Researcher: This site on a DUF86 domain-containing protein mixes charged and hydrophobic side chains, so a nanobody must bury greasy surface without stranding a charge. The target is: MRSPLLYLSEMIDAVEAIEDFTHGMDKEDFMCDAKTKSAVVRQFEILGEAAKAIPENIKLLVPDLPWSRIAGMRNRLIHAYFIVDYNLVWDTVENELPALKTRLETLQGELNKIDSP

The starting nanobody is: QVQLVESGGGLVRPGGSLRLSCAASGSTISNYIMGWYRQAPGKQRELVARINSDGGTAYADSVKGRFTISRDNAKNAVYLQMNSLKPEDTAVYYCNAERGLLAEDEYWGQGTQVTVSS

A model of the two together, with the target as the first chain:
Amino acid sequence: MRSPLLYLSEMIDAVEAIEDFTHGMDKEDFMCDAKTKSAVVRQFEILGEAAKAIPENIKLLVPDLPWSRIAGMRNRLIHAYFIVDYNLVWDTVENELPALKTRLETLQGELNKIDSP
Amino acid sequence: QVQLVESGGGLVRPGGSLRLSCAASGSTISNYIMGWYRQAPGKQRELVARINSDGGTAYADSVKGRFTISRDNAKNAVYLQMNSLKPEDTAVYYCNAERGLLAEDEYWGQGTQVTVSS
Repeated sequence: MRSPLLYLSEMIDAVEAIEDFTHGMDKEDFMCDAKTKSAVVRQFEILGEAAKAIPENIKLLVPDLPWSRIAGMRNRLIHAYFIVDYNLVWDTVENELPALKTRLETLQGELNKIDSP
Repeated sequence: QVQLVESGGGLVRPGGSLRLSCAASGSTISNYIMGWYRQAPGKQRELVARINSDGGTAYADSVKGRFTISRDNAKNAVYLQMNSLKPEDTAVYYCNAERGLLAEDEYWGQGTQVTVSS
């Protein structure tokens, strides 16, 4: 049986990777860096896929976390015809990810208390 | 608490122009990402154009050069200027407002019909 902690760890790891990739950048740096843009988008895909794998009973423990929007972020970042909105990507990195990371770490702490042998 | 009402749809011949308007009420849209989507019968709803709060725009490839999205925060409104219309542009057009990728604040209008036909 796969533990919800594995998927949650994948989510946290993806957020941390995005933070590492964008460390020291402003928006202008990001928008001009094709390598970093591709890496960040890949981590958002991983984040969304891991969120889909979190069991529903676990999601209900923190119902105010935007589970469906996290799981669906790939579809909102990539338009029809695979056009990526990099302004929205950067806005998400700058303004939304720090709070998400904190909430995921809090949930991880709660699940460690429950799942400890 | 944002209500969106589209207007300006109608019947137009190929090569014609229409200007769609989306009037917002309940809250200012200045901090919202605004978009126009369309859905033709039997097809999935697709993005047509998006304008971010800082004015950055994105367009579907099929409309680039023909359609222009704009916003007027003072009037709490968003517009879609549609030029050189083609029969394949026939659809219900929807206005959308969202605060950000992870924020729960997302709102849709009821849609306005655009029909391009001879």

Modeller: Every structure and binding effect here is computed, not measured. Numbering runs sequentially along each chain. Mutated residues belong to the binder, and the partners they touch belong to the target.

Researcher: The first round puts phenylalanine in place of Glu98, in CDR3. The start has no reliable pose, so Glu98 has no known partners. What do you predict for engagement?

Modeller: Probably stronger engagement. Phe98 rests against Leu88, and a ring plausibly covers that hydrophobic side chain better than a carboxylate can. This becomes the working design.

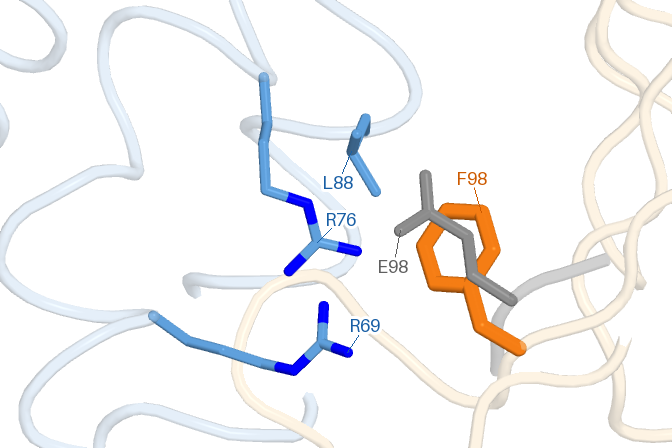
Phenylalanine in place of Glu98 near Arg69, Arg76 and Leu88, with the old side chain gray, the new one orange and target residues blue. Dashes in these pictures mark polar contacts in a single prediction; a bond that most other predictions lack is treated as absent in the text.

Researcher: Next come asparagine in place of Ala58, which touches Asp85 from CDR2, and serine in place of Ala103, whose backbone hydrogen-bonds to Arg69 and Glu96. Would that bind better or worse?

Modeller: Far better, by prediction, and both are carried forward. Asn58 stays against Asp85 and adds a hydrogen bond to His79, Ser103 keeps the backbone bonds, and binder Leu102 reaches Thr92. The new polar link may help, but the credit belongs to the pair.

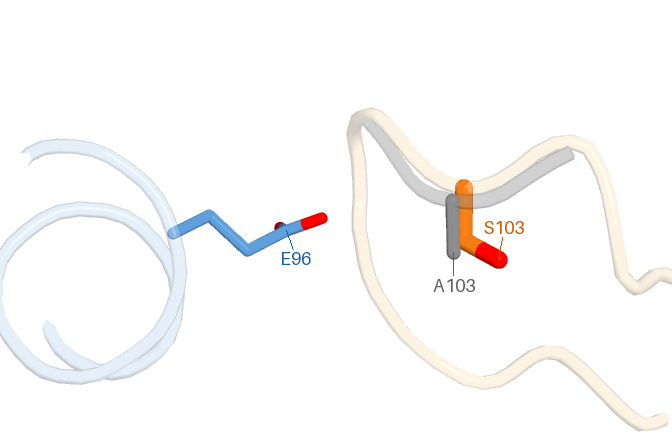
Serine in place of Ala103, with target Glu96.

Researcher: If glutamate goes back in place of Phe98, which lies against Leu88, what do you anticipate?

Modeller: A large predicted decline, so Phe98 stays. Glu98 forms salt bridges with Arg69 and Arg76, but binder Glu104 loses its bridge to Arg69, and binder Glu106 its bridge to Arg76. It seems to trade hydrophobic contact for charge pairing that neighbours already supply.

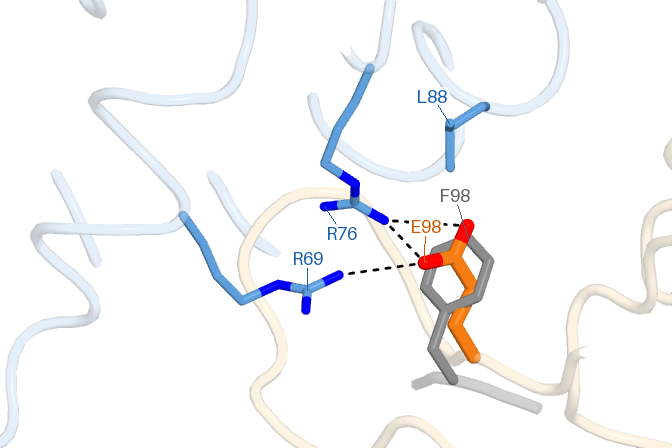
Glutamate in place of Phe98, with target Arg69, Arg76 and Leu88.

Researcher: Leu102 touches Ile70, Thr92 and Glu96, with a backbone bond to Glu96, and Ser103's backbone binds Arg69 and Glu96. Is phenylalanine in place of Leu102, with aspartate in place of Ser103, neutral?

Modeller: No, it is predicted to be detrimental, and neither is kept. The ring additionally reaches Phe44, Met73 and Leu100, but Asp103's backbone switches to Arg76, and binder Glu104 loses its bridge to Arg69. That rearrangement may outweigh the extra packing and the new bonds from binder Arg50 and Gly100 to Arg76.

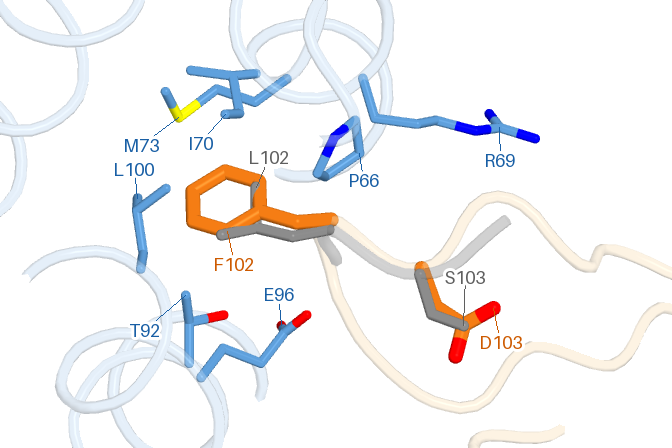
Phenylalanine in place of Leu102 and aspartate in place of Ser103, with target Arg69, Ile70, Met73, Thr92, Glu96 and Leu100.

Researcher: Now threonine in place of Asn52, which hydrogen-bonds to Asn87's backbone, and alanine in place of Leu101. That leucine contacts Met73, Arg76, Leu77, Leu88 and Thr92, with backbone bonds to Arg76 and Glu96. What happens to engagement?

Modeller: It probably strengthens, and both join the working design. Thr52 leans on Asn87, while Ala101 retains only Leu88 and the Glu96 bond. Elsewhere in the binder, Leu102 leaves Thr92, Ile33 meets Leu88, Arg50 bonds to Arg76's backbone, and Gly100's backbone bonds to Arg76. Less bulk may let the loops settle differently, though neither mutation is isolated.

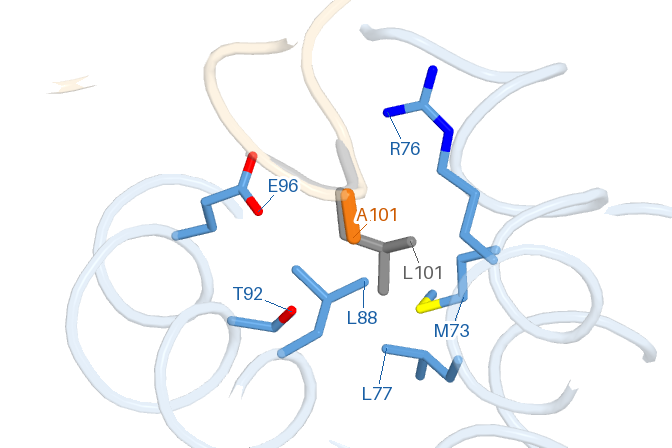
Alanine in place of Leu101, with target Met73, Arg76, Leu77, Leu88, Thr92 and Glu96.

Researcher: Arg50 now bonds to Arg76's backbone, pairs with Asp85 and touches Leu88, while Glu104 only grazes Pro66 and Arg69. Is asparagine in place of Arg50, with aspartate in place of Glu104, better or worse?

Modeller: Worse than the working design, in the model, so both are dropped. Asp104 gains a salt bridge with Arg69, but Asn50 manages only a hydrogen bond to Asp85. Binder Asn58 and Gly100 lose their bonds to His79 and Arg76. Arginine's reach and charge are probably missed.

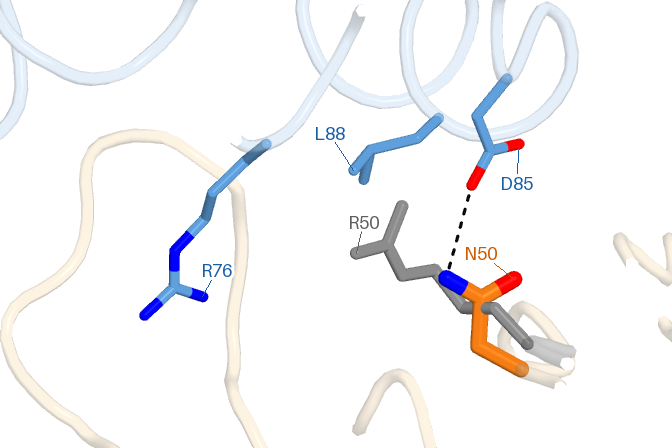
Asparagine in place of Arg50, with target Arg76, Asp85 and Leu88.

Researcher: What would you expect from glutamate in place of Gly56, which just brushes Lys27 and Asn87?

Modeller: A steep predicted decline, so glycine remains. Glu56 touches Asn87, but binder Thr52 and Thr57 lose their hold on that residue, and binder Asp54 loses its salt bridge with Lys27. This CDR2 turn may need glycine's small size or backbone freedom.

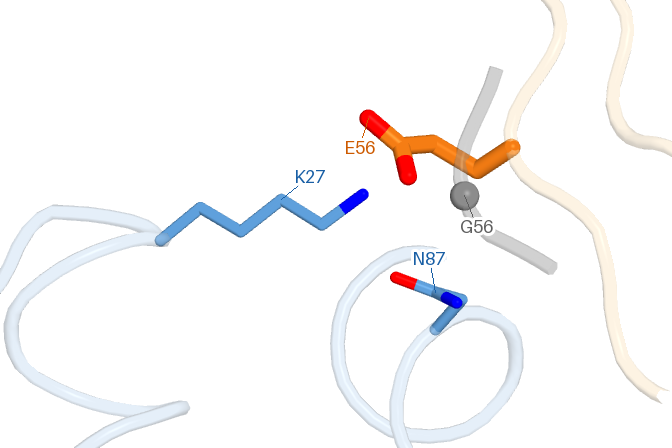
Glutamate in place of Gly56, with target Lys27 and Asn87.

Researcher: Take proline in place of Arg50, the partner of Arg76, Asp85 and Leu88, and asparagine in place of Gly56, beside Lys27 and Asn87. Is that neutral?

Modeller: No, it is predicted to be very detrimental and is discarded. No reliable pose emerges, so there are no contacts to read. Proline removes a charge and a backbone hydrogen-bond donor, while asparagine could crowd the turn.

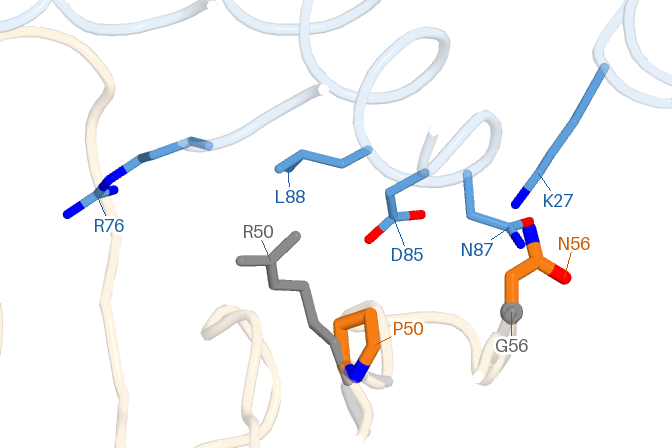
Proline in place of Arg50 and asparagine in place of Gly56, laid onto the earlier pose, with target Lys27, Arg76, Asp85, Asn87 and Leu88.

Researcher: Asp54 pairs with Lys27, and Thr57's backbone bonds to Asn87. What does tyrosine in place of each do to engagement?

Modeller: It probably weakens greatly, and neither is retained. The model cannot place this binder with confidence. Aromatic rings may be too bulky here, and tyrosine cannot replace aspartate's charge.

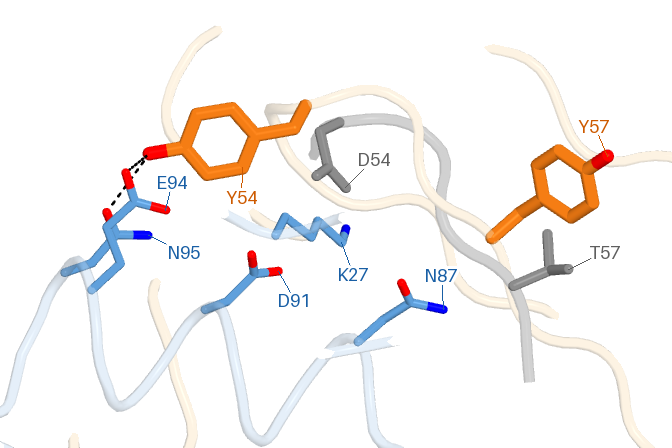
Tyrosines in place of Asp54 and Thr57, with target Lys27, Asn87, Asp91, Glu94 and Asn95.

Researcher: Would glutamate alone in place of Asp54, Lys27's partner, bind better or worse?

Modeller: Worse, by prediction, so aspartate stays. Glu54 loses the salt bridge and lies near the target's Glu94. The extra methylene apparently carries the charge from attraction towards repulsion.

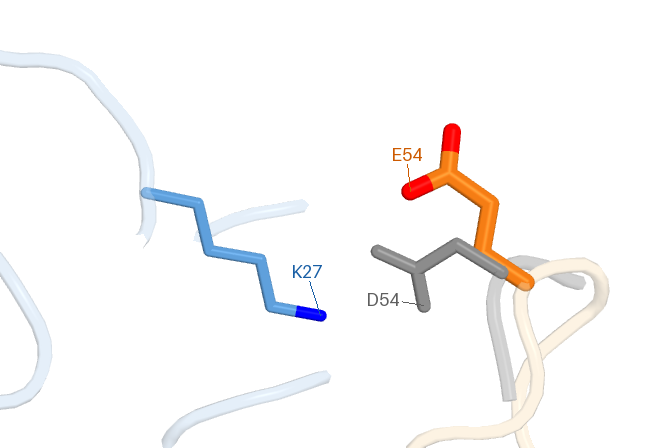
Glutamate in place of Asp54, with target Lys27.

Researcher: Leu102 now nestles among Ile70, Met73, Glu96 and Leu100, keeping its backbone bond to Glu96. What do you anticipate from phenylalanine in its place, with asparagine in place of Gly56, near Lys27 and Asn87?

Modeller: A large predicted decline, with no trustworthy pose, and the working design stands. Every replacement of Gly56 so far accompanies a large drop, which makes asparagine a suspect, but this pair cannot settle it.

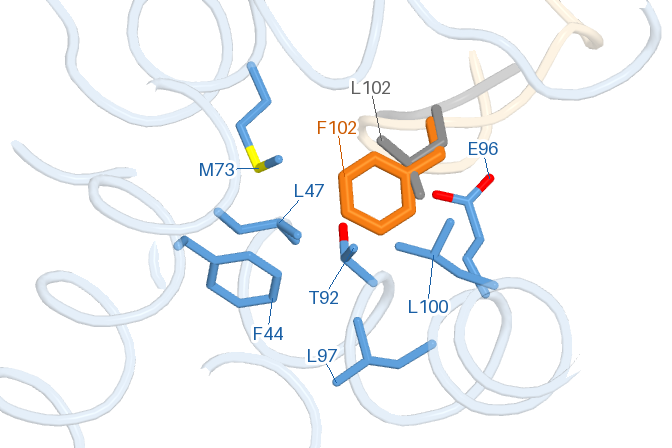
Phenylalanine in place of Leu102, with target Phe44, Met73, Thr92, Glu96, Leu97 and Leu100.

Researcher: Is tyrosine in place of Phe98, which now touches Arg76 and Leu88, neutral when combined with valine in place of Leu102, in its pocket by Ile70 and Met73?

Modeller: No, the prediction is strongly detrimental, and both are set aside. The pose is too uncertain to explain it. Tyrosine's hydroxyl may lack a partner, or the shorter valine may underfill the pocket.

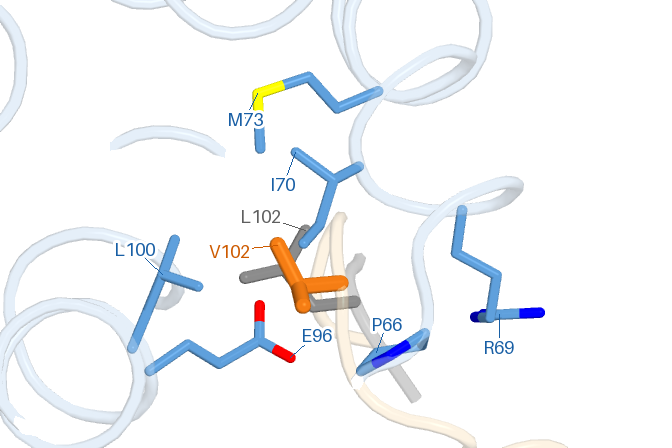
Valine in place of Leu102, with target Pro66, Arg69, Ile70, Met73, Glu96 and Leu100.

Researcher: Predict the effect of proline alone in place of Leu102, which fills that pocket and bonds to Glu96 through its backbone.

Modeller: Probably far weaker engagement, with no dependable pose, so leucine stays. Proline lacks a backbone NH, restricts the loop and has little reach, any of which could undo this anchor.

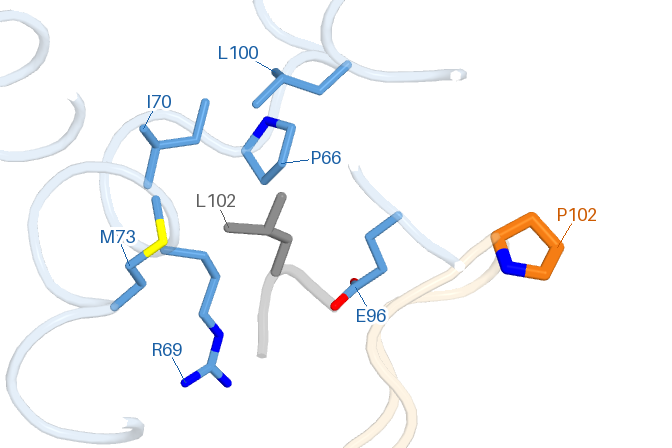
Proline in place of Leu102, laid onto the earlier pose, with target Pro66, Arg69, Ile70, Met73, Glu96 and Leu100.

Researcher: Consider methionine in place of Phe98, against Arg76 and Leu88, with phenylalanine in place of Leu102, in the same pocket. Better or worse?

Modeller: Neither; it is predicted to be about the same and is not adopted. Met98 keeps Leu88, and Phe102 adds Phe44, Thr92 and Leu97 to leucine's partners. Binder Ala101 takes over Gly100's bond to Arg76, but binder Ser103 loses Glu96 and binder Glu106 loses Arg76. The pocket seems to accept a ring, with gains and losses perhaps cancelling.

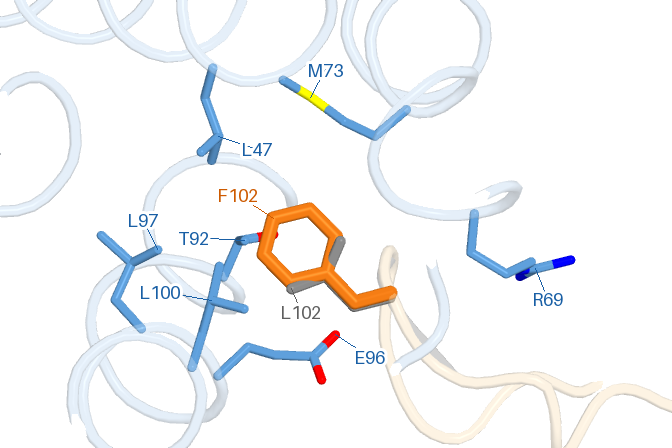
Phenylalanine in place of Leu102, with target Leu47, Arg69, Met73, Thr92, Glu96, Leu97 and Leu100.

Researcher: What do you expect from valine in place of Arg50, which links Arg76, Asp85 and Leu88, plus threonine in place of Tyr59, which skims His79 and Ile83?

Modeller: A sharp predicted decline, and neither is kept. No convincing pose forms. Valine cannot supply arginine's polar bonds, though losing the tyrosine might also unsettle the nanobody itself.

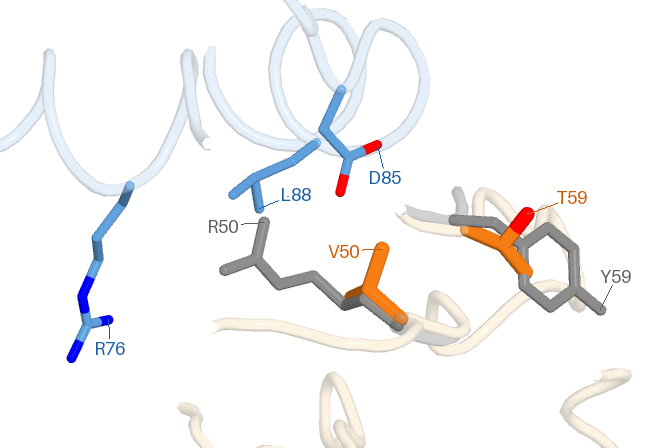
Valine in place of Arg50 and threonine in place of Tyr59, laid onto the earlier pose, with target Arg76, Asp85 and Leu88.

Researcher: Is it neutral to put histidine in place of that same Arg50, and aspartate in place of Glu106, which pairs with Arg69 and Arg76?

Modeller: No, it is modelled as highly detrimental, so both are left behind. Asp106 preserves the salt bridges, but His50 offers only a hydrogen bond to Asp85, and binder Asn58 loses His79. That points towards the shorter, mostly uncharged histidine, without proving it.

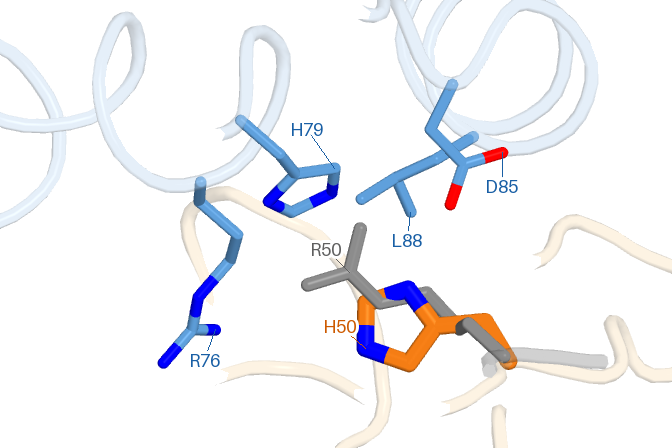
Histidine in place of Arg50, with target Arg76, His79, Asp85 and Leu88.

Researcher: Gly100's backbone bonds to Arg76. How does glutamine in its place affect engagement?

Modeller: It probably becomes much weaker, so glycine is retained. Gln100 bonds to Asn95's backbone and presses on Glu96. The Arg76 bond passes to binder Ala101, and binder Ser103 loses its bond to Glu96. A side chain here seems to distort the loop despite adding contacts.

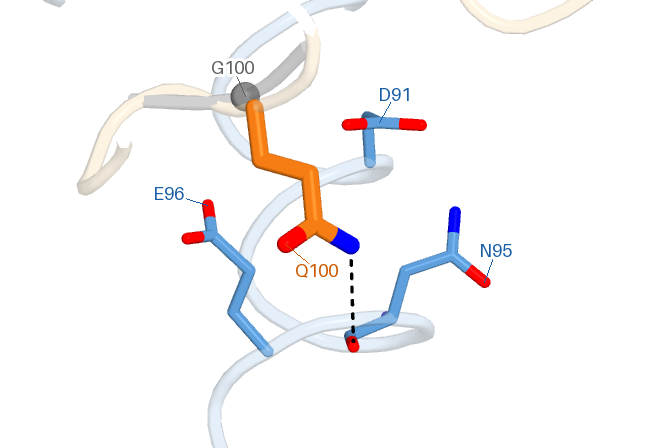
Glutamine in place of Gly100, with target Asp91, Asn95 and Glu96.

Researcher: Would alanine in place of Gly100, Arg76's partner, bind better or worse alongside asparagine in place of Ile33, which touches Leu88 from CDR1?

Modeller: Far worse, by prediction, and neither is carried forward. Ala100 keeps the Arg76 bond but also presses on Glu96, and binder Ser103 again loses Glu96. Asn33 only grazes Leu88 and Asp91. Both crowding and lost hydrophobic cover could contribute.

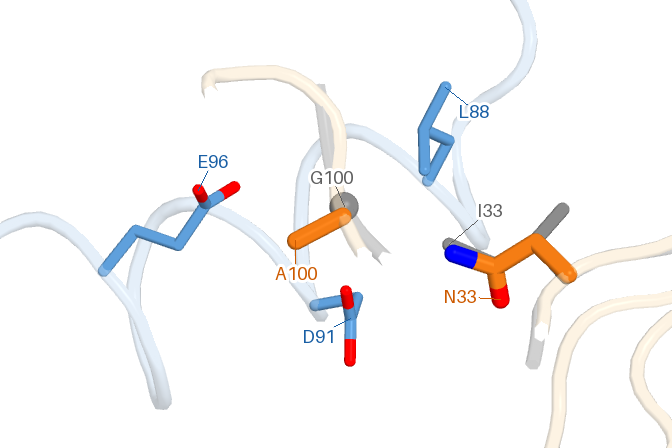
Alanine in place of Gly100 and asparagine in place of Ile33, with target Leu88, Asp91 and Glu96.

Researcher: Which design is best overall?

Modeller: The one from the fifth round, carrying Thr52, Asn58, Phe98, Ala101 and Ser103. It has a confidently modelled interface and is predicted to bind far better than the start: QVQLVESGGGLVRPGGSLRLSCAASGSTISNYIMGWYRQAPGKQRELVARITSDGGTNYADSVKGRFTISRDNAKNAVYLQMNSLKPEDTAVYYCNAFRGALSEDEYWGQGTQVTVSS

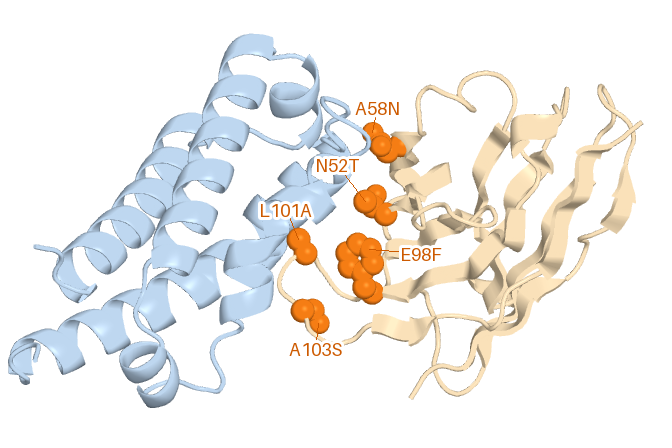
The final complex, with the target pale blue, the binder pale orange and side chains that differ from the start as orange spheres.

Researcher: So what does this target want from a binder?

Modeller: The predictions favor hydrophobic cover for the target's Leu88, here from binder Ile33, Phe98 and Ala101, and a leucine or possibly a phenylalanine at binder position 102, against Ile70, Met73 and Leu100. CDR3's backbone bonds to Arg69, Arg76 and Glu96, while binder Glu106 pairs with those arginines.

In CDR2, they favor a long, positive Arg50 facing Asp85, although it never changes alone, and a short, acidic Asp54 facing Lys27. Binder Thr52 and Thr57 hold Asn87, and binder Asn58 bonds to His79.

They disfavor side chains on binder Gly56 and Gly100, glutamate at binder positions 54 and 98, and proline at 102. A new contact appears to be worth little when it displaces those its neighbours already make.